The target was a DUF721 domain-containing protein from Flavobacteriia.

Target sequence: MSRRPQLQSLQDALSTLTDRFKDKPAYQLALVKNAWQATLGEAATQKVHKFSMHEGVLHVHLQSDSLRHELSLQRSRLLVALNEALEGAVVLEELALH

Starting nanobody, numbered sequentially along the chain: QVQLVETGGGLVQPGGSLRLSCTASGFTISSDEMNWVRQAPGKGLEWLSSIWGSGGTTLYADSVKGRFTISRDNAKNTLYLQMNSLQPDDTAVYFCAKARIRRGRPVADYWGQGTQVTVSS

Structure prediction before any mutation:
């Protein structure tokens, strides 16, 4: 249709979002939740009761003791994978599983 | 094939309300970043609101905060924008847009053909 905006115009409008929110804690947490789902899948994401962040530490409160135990055995690998998925937008220093 | 179709636009008096719908096919809206943008006559595109896949985090531009509410119904694969307290300068074509996050920024993927909202006495 002749009224559809060009891709560049839409991309420019969305860039306002990055400029205004990239340093806000709620936005950073949304990015981290997205990285978690991309890394571990939706099933593992649905077993998370709560995510929070403080001073570079991601706190993940899991509903499943068996999942928490399994992920604890791979904490270092998981931290690396999360940081790779985040591509520098947020840098996680540590992963705390609860 | 990915498709986004906006509906619910129309003519409304100042102070009125409208709810826009954006029905998605070819992907699941609950897993992606969904956005509402608008283009007023003779103006560029303006970002209005976003809803993020995981966790349902919502964000609003200052121009619409408190008046507009973004939501979604995952069972119907549909995104909504509830618009209250509409004023003539809300007159625009409204588009929904799917984006992916790359390096902490939204990158546009797909968008619809738009729905016209006209606020006039």
């Amino acid at each position: 249709m002749s009224r559809r905006p060009q891709l560049q115009s839409l991309q420019d409008a969305l860039s306002t979002l990055t400029d205004r929110f990239k340093d806000k804690p709620a936005y950073q947490l949304a990015l981290v939740k997205n990285a978690w789902q991309a890394t571990l899948g939706e099933a593992a994401t649905q077993k998370v009761h709560k995510f929070s962040m403080h001073e570079g530490v991601l706190h993940v409160h899991l509903q499943s003791d068996s999942l928490r135990h399994e992920l604890s055995l791979q904490r270092s690998r998981l931290l690396v994978a999360l940081n790779e998925a985040l591509e520098g937008a947020v840098v996680l220093e540590e992963l705390a599983l609860h | 094939q990915v498709q986004l179709v906006e509906t619910g636009g129309g003519l409304v008096q100042p102070g009125g309300s409208l709810r826009l719908s954006c029905t998605a096919s070819g992907f699941t809206i609950s897993s992606d970043e969904m956005n509402w943008v608008r283009q007023a006559p003779g103006k560029g595109l303006e970002w209005l609101s976003s809803i993020w896949g995981s966790g349902g985090t919502t964000l609003y531009a200052d121009s619409v905060k408190g008046r507009f509410t973004i939501s979604r119904d995952n069972a119907k694969n549909t995104l909504y924008l509830q618009m209250n307290s509409l004023q003539p300068d809300d007159t625009a074509v409204y588009f929904c847009a799917k984006a992916r996050i790359r390096r902490g920024r939204p990158v546009a993927d797909y968008w619809g053909q738009g729905t016209q909202v006209t606020v006039s006495s």

All structures and binding effects described here were computed predictions, and none was measured.

The first design carried binder edits G104V/V107I and ranked about level with the start. V104 exchanged a backbone hydrogen bond to target Y27 for one to target T18 and rested against target L86 and E87, while I107, like the valine before it, only grazed target Q11. Losses at binder W52, T57 and R103 may have offset the gains, and the start remained the running best.

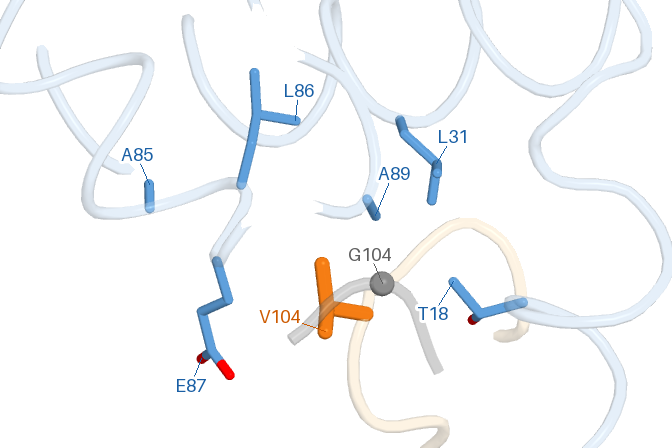
G104V is shown among target T18, L86 and E87, with the old side chain gray, the new one orange and target residues blue. Dashes in these pictures mark polar contacts in a single prediction; a bond that most other predictions lack is treated as absent in the text.

L59Y/A99Y ranked far lower. Binder L59 had lain against target F21 and Y27, and binder A99 had just reached target L14. The variant could not be placed reliably, so crowding by the larger tyrosines was only a possible explanation.

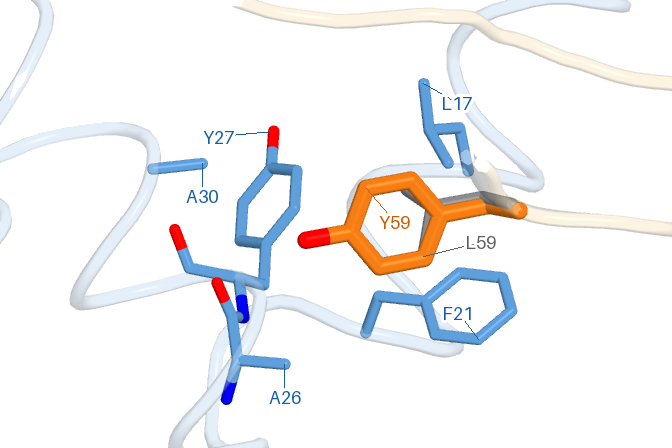
L59Y is laid onto the earlier pose, beside target F21 and Y27.

With S30R/S54E, the design ranked lower. R30 formed a salt bridge with target E42, where serine had made no stable contact. However, E54 gave up serine's packing against target Q37 and brought a negative charge near the same E42, a repulsion that may have outweighed the new pairing.

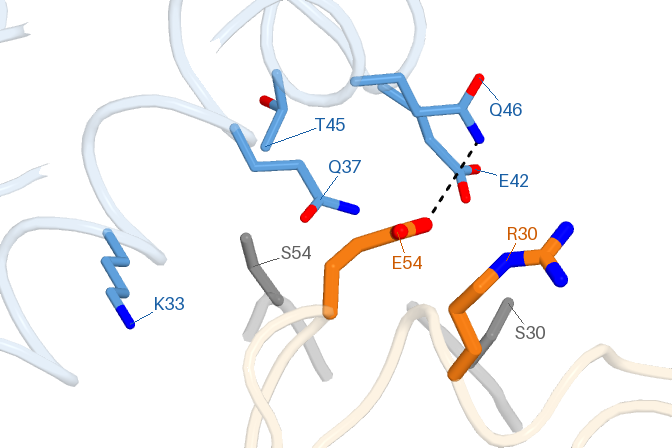
S30R/S54E is shown with target K33, Q37 and E42.

S31T/V107A also ranked lower. T31 gained a marginal contact with target N34, and position 107 still only brushed target Q11. The cost may have been indirect, since binder R103 and P106 lost their backbone hydrogen bonds to target E87 and Q11, respectively.

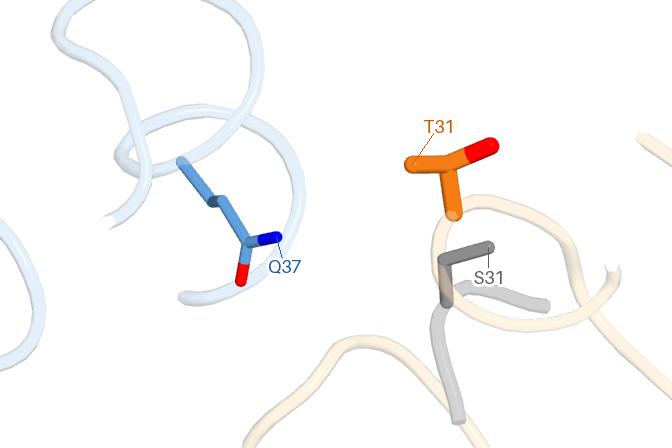
S31T is shown beside target Q37.

I101L/A108V ranked higher and became the running best. In CDR3, I101 had scarcely reached target L31 and N34, whereas L101 settled against target L86 and A89. V108 kept alanine's contact with target L10 and backbone hydrogen bond to target Q11, and added packing against target L7 and Q11. Both edits plausibly covered more nonpolar surface, although their contributions could not be separated.

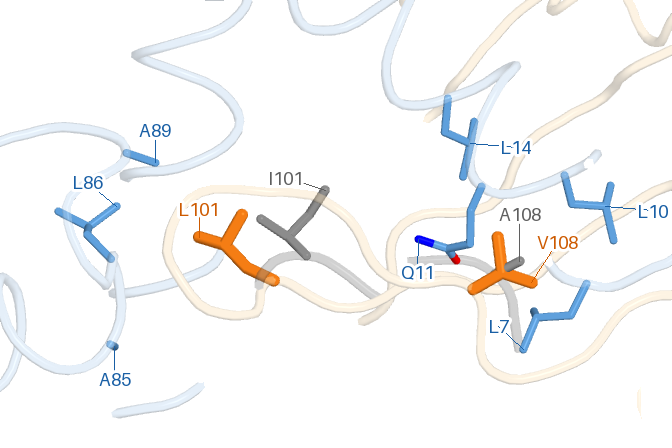
I101L/A108V is shown with target L7, L10, Q11, L86 and A89.

Adding S31H/R102Y to that design ranked it lower. Binder S31 had now been resting against target Q37, but histidine only skimmed target Q37 and E42. Y102 met target E87 more fully than arginine had, yet binder R103 lost its backbone bond to that residue and binder L101 left target L86, perhaps a poor exchange.

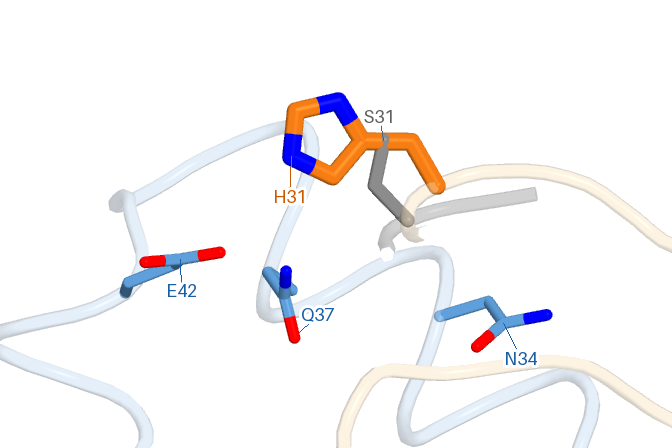
S31H is shown near target N34, Q37 and E42.

The E33W/G104V design ranked far lower. W33 reached target L17, where glutamate had lacked a steady partner. V104 gained hydrophobic contacts with target L31, L86 and A89 but lost glycine's main-chain hydrogen bond with target E87. Binder W52 and L101 lost target L31 and L86, respectively, suggesting that valine competed for surface already in use.

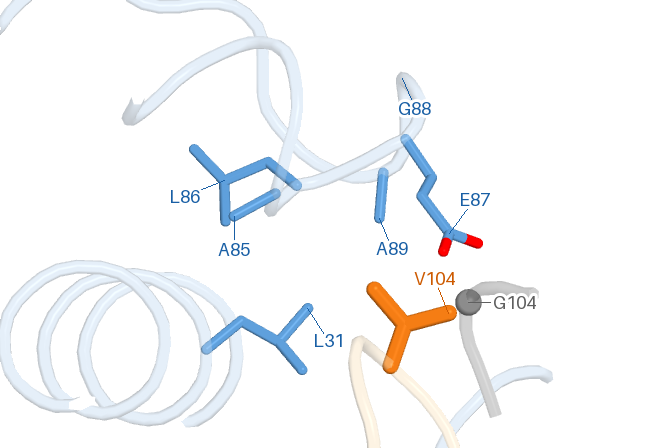
G104V is shown with target L31, L86, E87 and A89.

S31L/L59G likewise ranked far lower. L31 of the binder kept contact with target Q37 and added a backbone hydrogen bond to target N34. Glycine at 59 removed the side chain that had covered target F21 and Y27, and binder W52 moved off target A30, L31 and N34. Loss of this hydrophobic cover was a likely contributor.

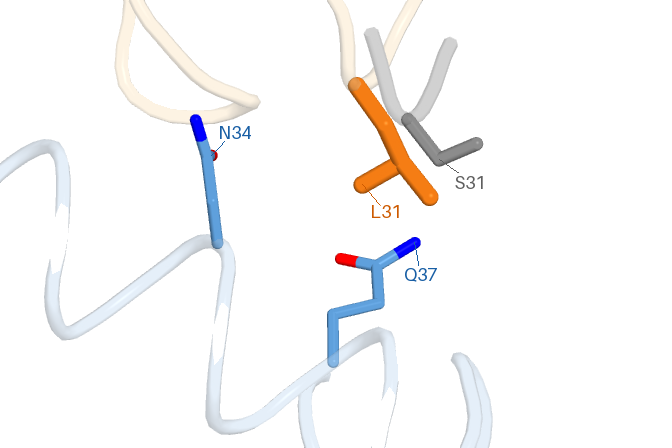
S31L is shown beside target N34 and Q37.

A far lower rank followed E33D/S54N. Neither acid at position 33 made a stable target contact. Binder S54 had hydrogen-bonded to the backbone of target K33 and N34 and lain against target K33 and Q37, whereas N54 retained only the K33 packing. The small hydroxyl probably fitted this helix better than an amide did.

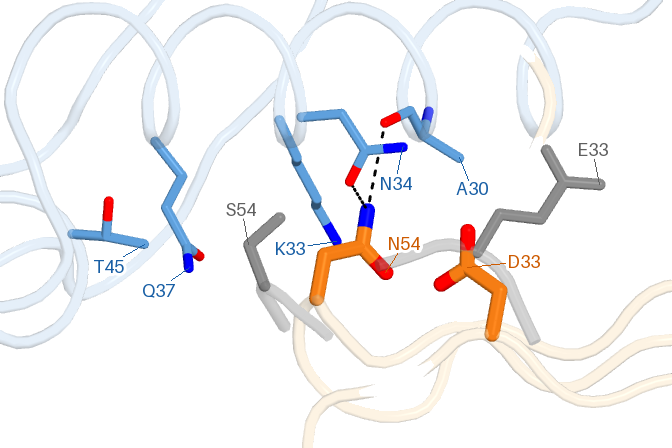
E33D/S54N is shown with target K33, N34 and Q37.

S54N/R102I ranked far lower too. N54 again lacked serine's hydrogen bonds and now merely grazed target K50, while I102 lost arginine's faint contact with target E87. Binder W52 and T57 also shed contacts, consistent with CDR2 slipping from its place on the target helix.

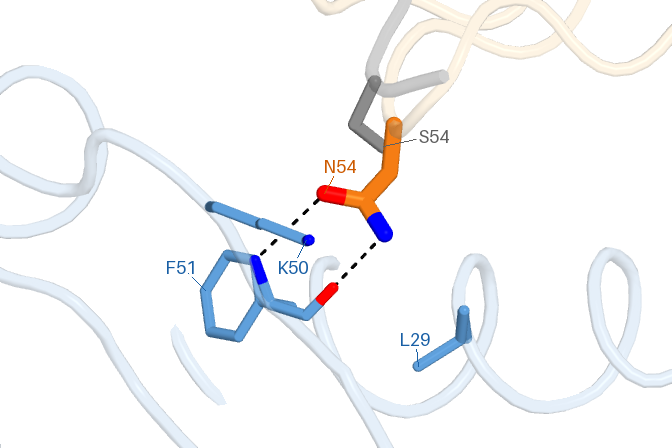
S54N is shown near target L29, K50 and F51, with the old binder laid onto the new pose.

The design with S54D/L101F ranked far lower. D54 kept contact with target K33 but lost serine's hydrogen bonds. F101 lay against target Y27, L31 and N34 instead of L86 and A89, and binder G104 lost its main-chain bond with target E87. Either the lost bonds or the redirected side chain could have been responsible.

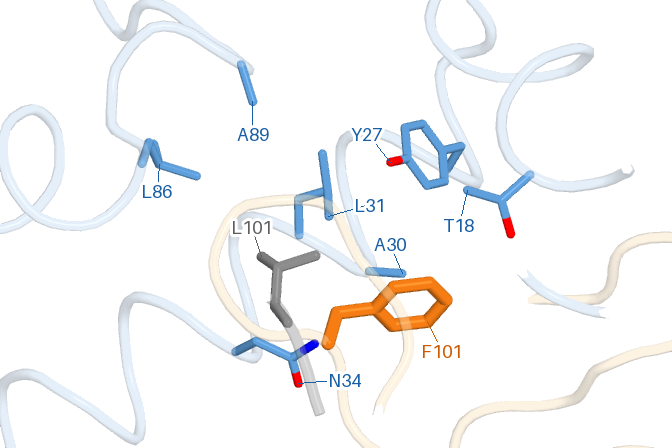
L101F is shown among target Y27, L31, N34, L86 and A89.

R103K/V108L ranked far lower than the running best. K103 preserved the backbone hydrogen bond to target E87. L108 touched target L7, L10 and L14 but lost valine's backbone bond to target Q11, while binder L101 left target L86 and A89. The longer leucine may have pushed CDR3 out of position.

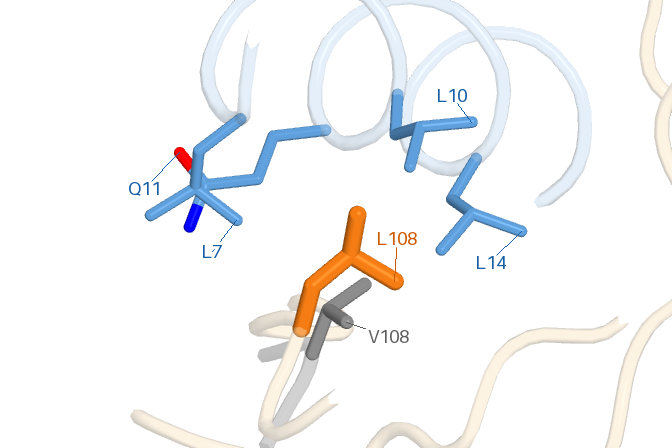
V108L is shown with target L7, L10, Q11 and L14.

W52F/V108S left the rank essentially unchanged and was not carried forward. F52 covered target Y27, A30, L31 and N34 as tryptophan had, suggesting that a smaller aromatic ring sufficed. S108 gave up some packing but kept target L10 and the backbone bond to target Q11. New contacts from binder G53 and V107 may have compensated.

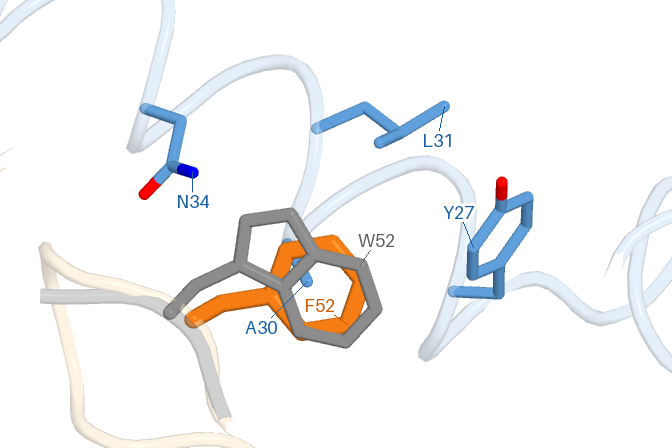
W52F is shown against target Y27, A30, L31 and N34.

With N35I/G104A, the design ranked lower. I35 made only glancing contact with target L14, against which asparagine had packed. A104 kept the main-chain bond with target E87 and added contact with target G88, but binder R103 lost its own bond to target E87. These modest losses may have accounted for the decline.

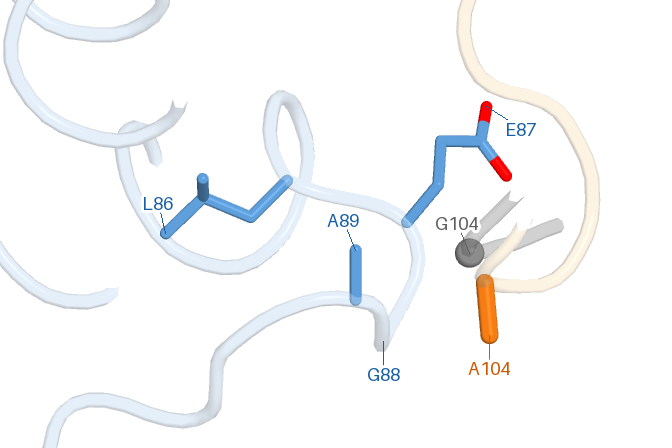
G104A is shown beside target E87 and G88.

L101I/R102I ranked far lower. Binder L101 had rested on target L86 and A89, with binder R102 at the edge of target E87. No dependable pose emerged for the variant, so contacts could not explain the result, although adjacent beta-branched residues might have restricted the loop.

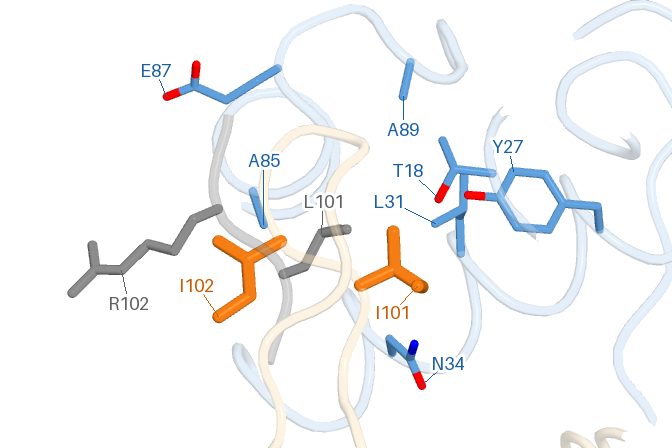
L101I/R102I is shown with target L31, N34, E87 and A89.

N35F/G104K ranked higher, and both edits entered the running best. F35 kept the contact with target L14, offering it an aromatic ring in place of a polar amide. K104 retained the main-chain bond with target E87 and added packing against target G88. The pose shifted, so that binder E33 hydrogen-bonded to target Y27 and binder V37 met target L14, while binder L45 left target P5 and S9. Since A104 had made the same contacts as K104, the gain may have come from F35 or the shift, but neither edit was tested alone.

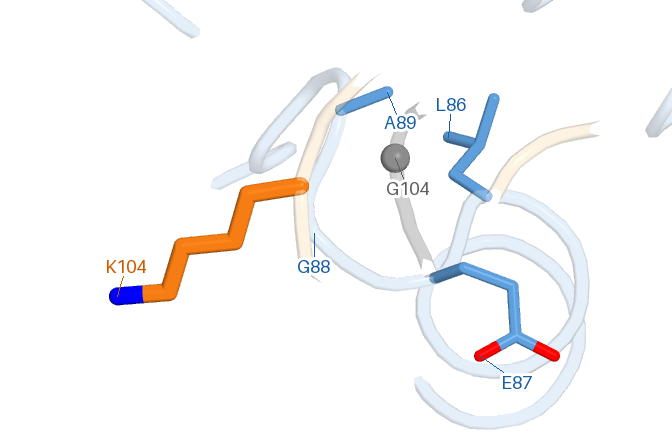
G104K is shown with target L86, E87, G88 and A89.

E33W/K104V ranked far lower than this new running best. W33 lay against target F21 and Y27 but lost glutamate's hydrogen bond to the latter. V104 touched target L86 and E87 without the main-chain bond that lysine had made. The pose differed, and the added hydrophobic contact apparently did not replace the two bonds.

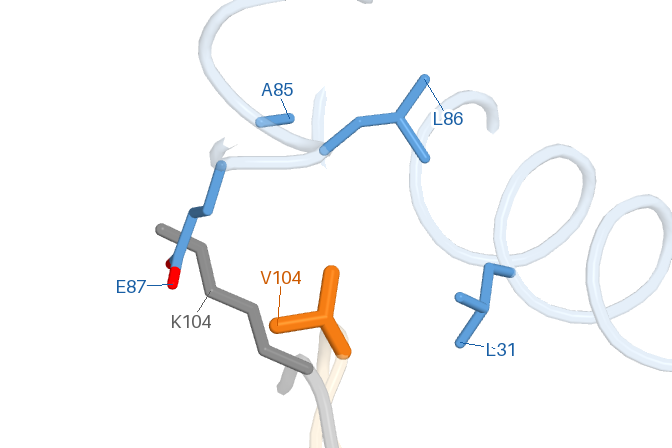
K104V is shown near target L86 and E87, with the old binder laid onto the new pose.

The best design overall carried N35F/I101L/G104K/A108V. It ranked far higher than the start, and its interface was predicted with confidence.

Final sequence: QVQLVETGGGLVQPGGSLRLSCTASGFTISSDEMFWVRQAPGKGLEWLSSIWGSGGTTLYADSVKGRFTISRDNAKNTLYLQMNSLQPDDTAVYFCAKARLRRKRPVVDYWGQGTQVTVSS

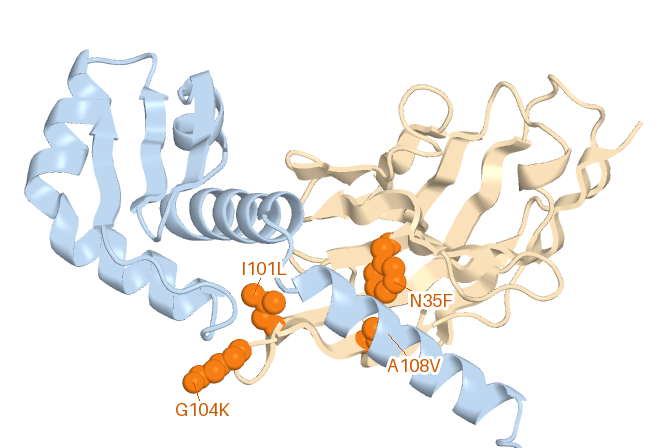
The final complex is shown with the target pale blue, the binder pale orange and the side chains of N35F/I101L/G104K/A108V as orange spheres.

Overall, the predictions favored a hydrophobic binder face along the target's helices. Binder F35, V108 and framework residues V37, L45, W47, F95 and W111 together covered target L10, L14, L17 and F21. An aromatic residue at binder position 52, with T57 and L59, covered the target stretch from A26 to N34. In CDR3, the preferred combination was leucine at 101, against target L31, L86 and A89, and lysine at 104, with its main chain bonded to target E87. Binder E33 and R105 added polar links to target Y27 and D19, respectively.

Because edits came in pairs, the substitutions to avoid were inferred rather than isolated. The predictions favored keeping small serines at binder positions 31 and 54, glutamate at 33, leucine at 59 and arginine at 102, as every design replacing one of them ranked lower. They also disfavored the designs with isoleucine at 35, phenylalanine at 101 or leucine at 108. Added hydrophobic bulk generally fared poorly when it displaced existing packing and backbone hydrogen bonds.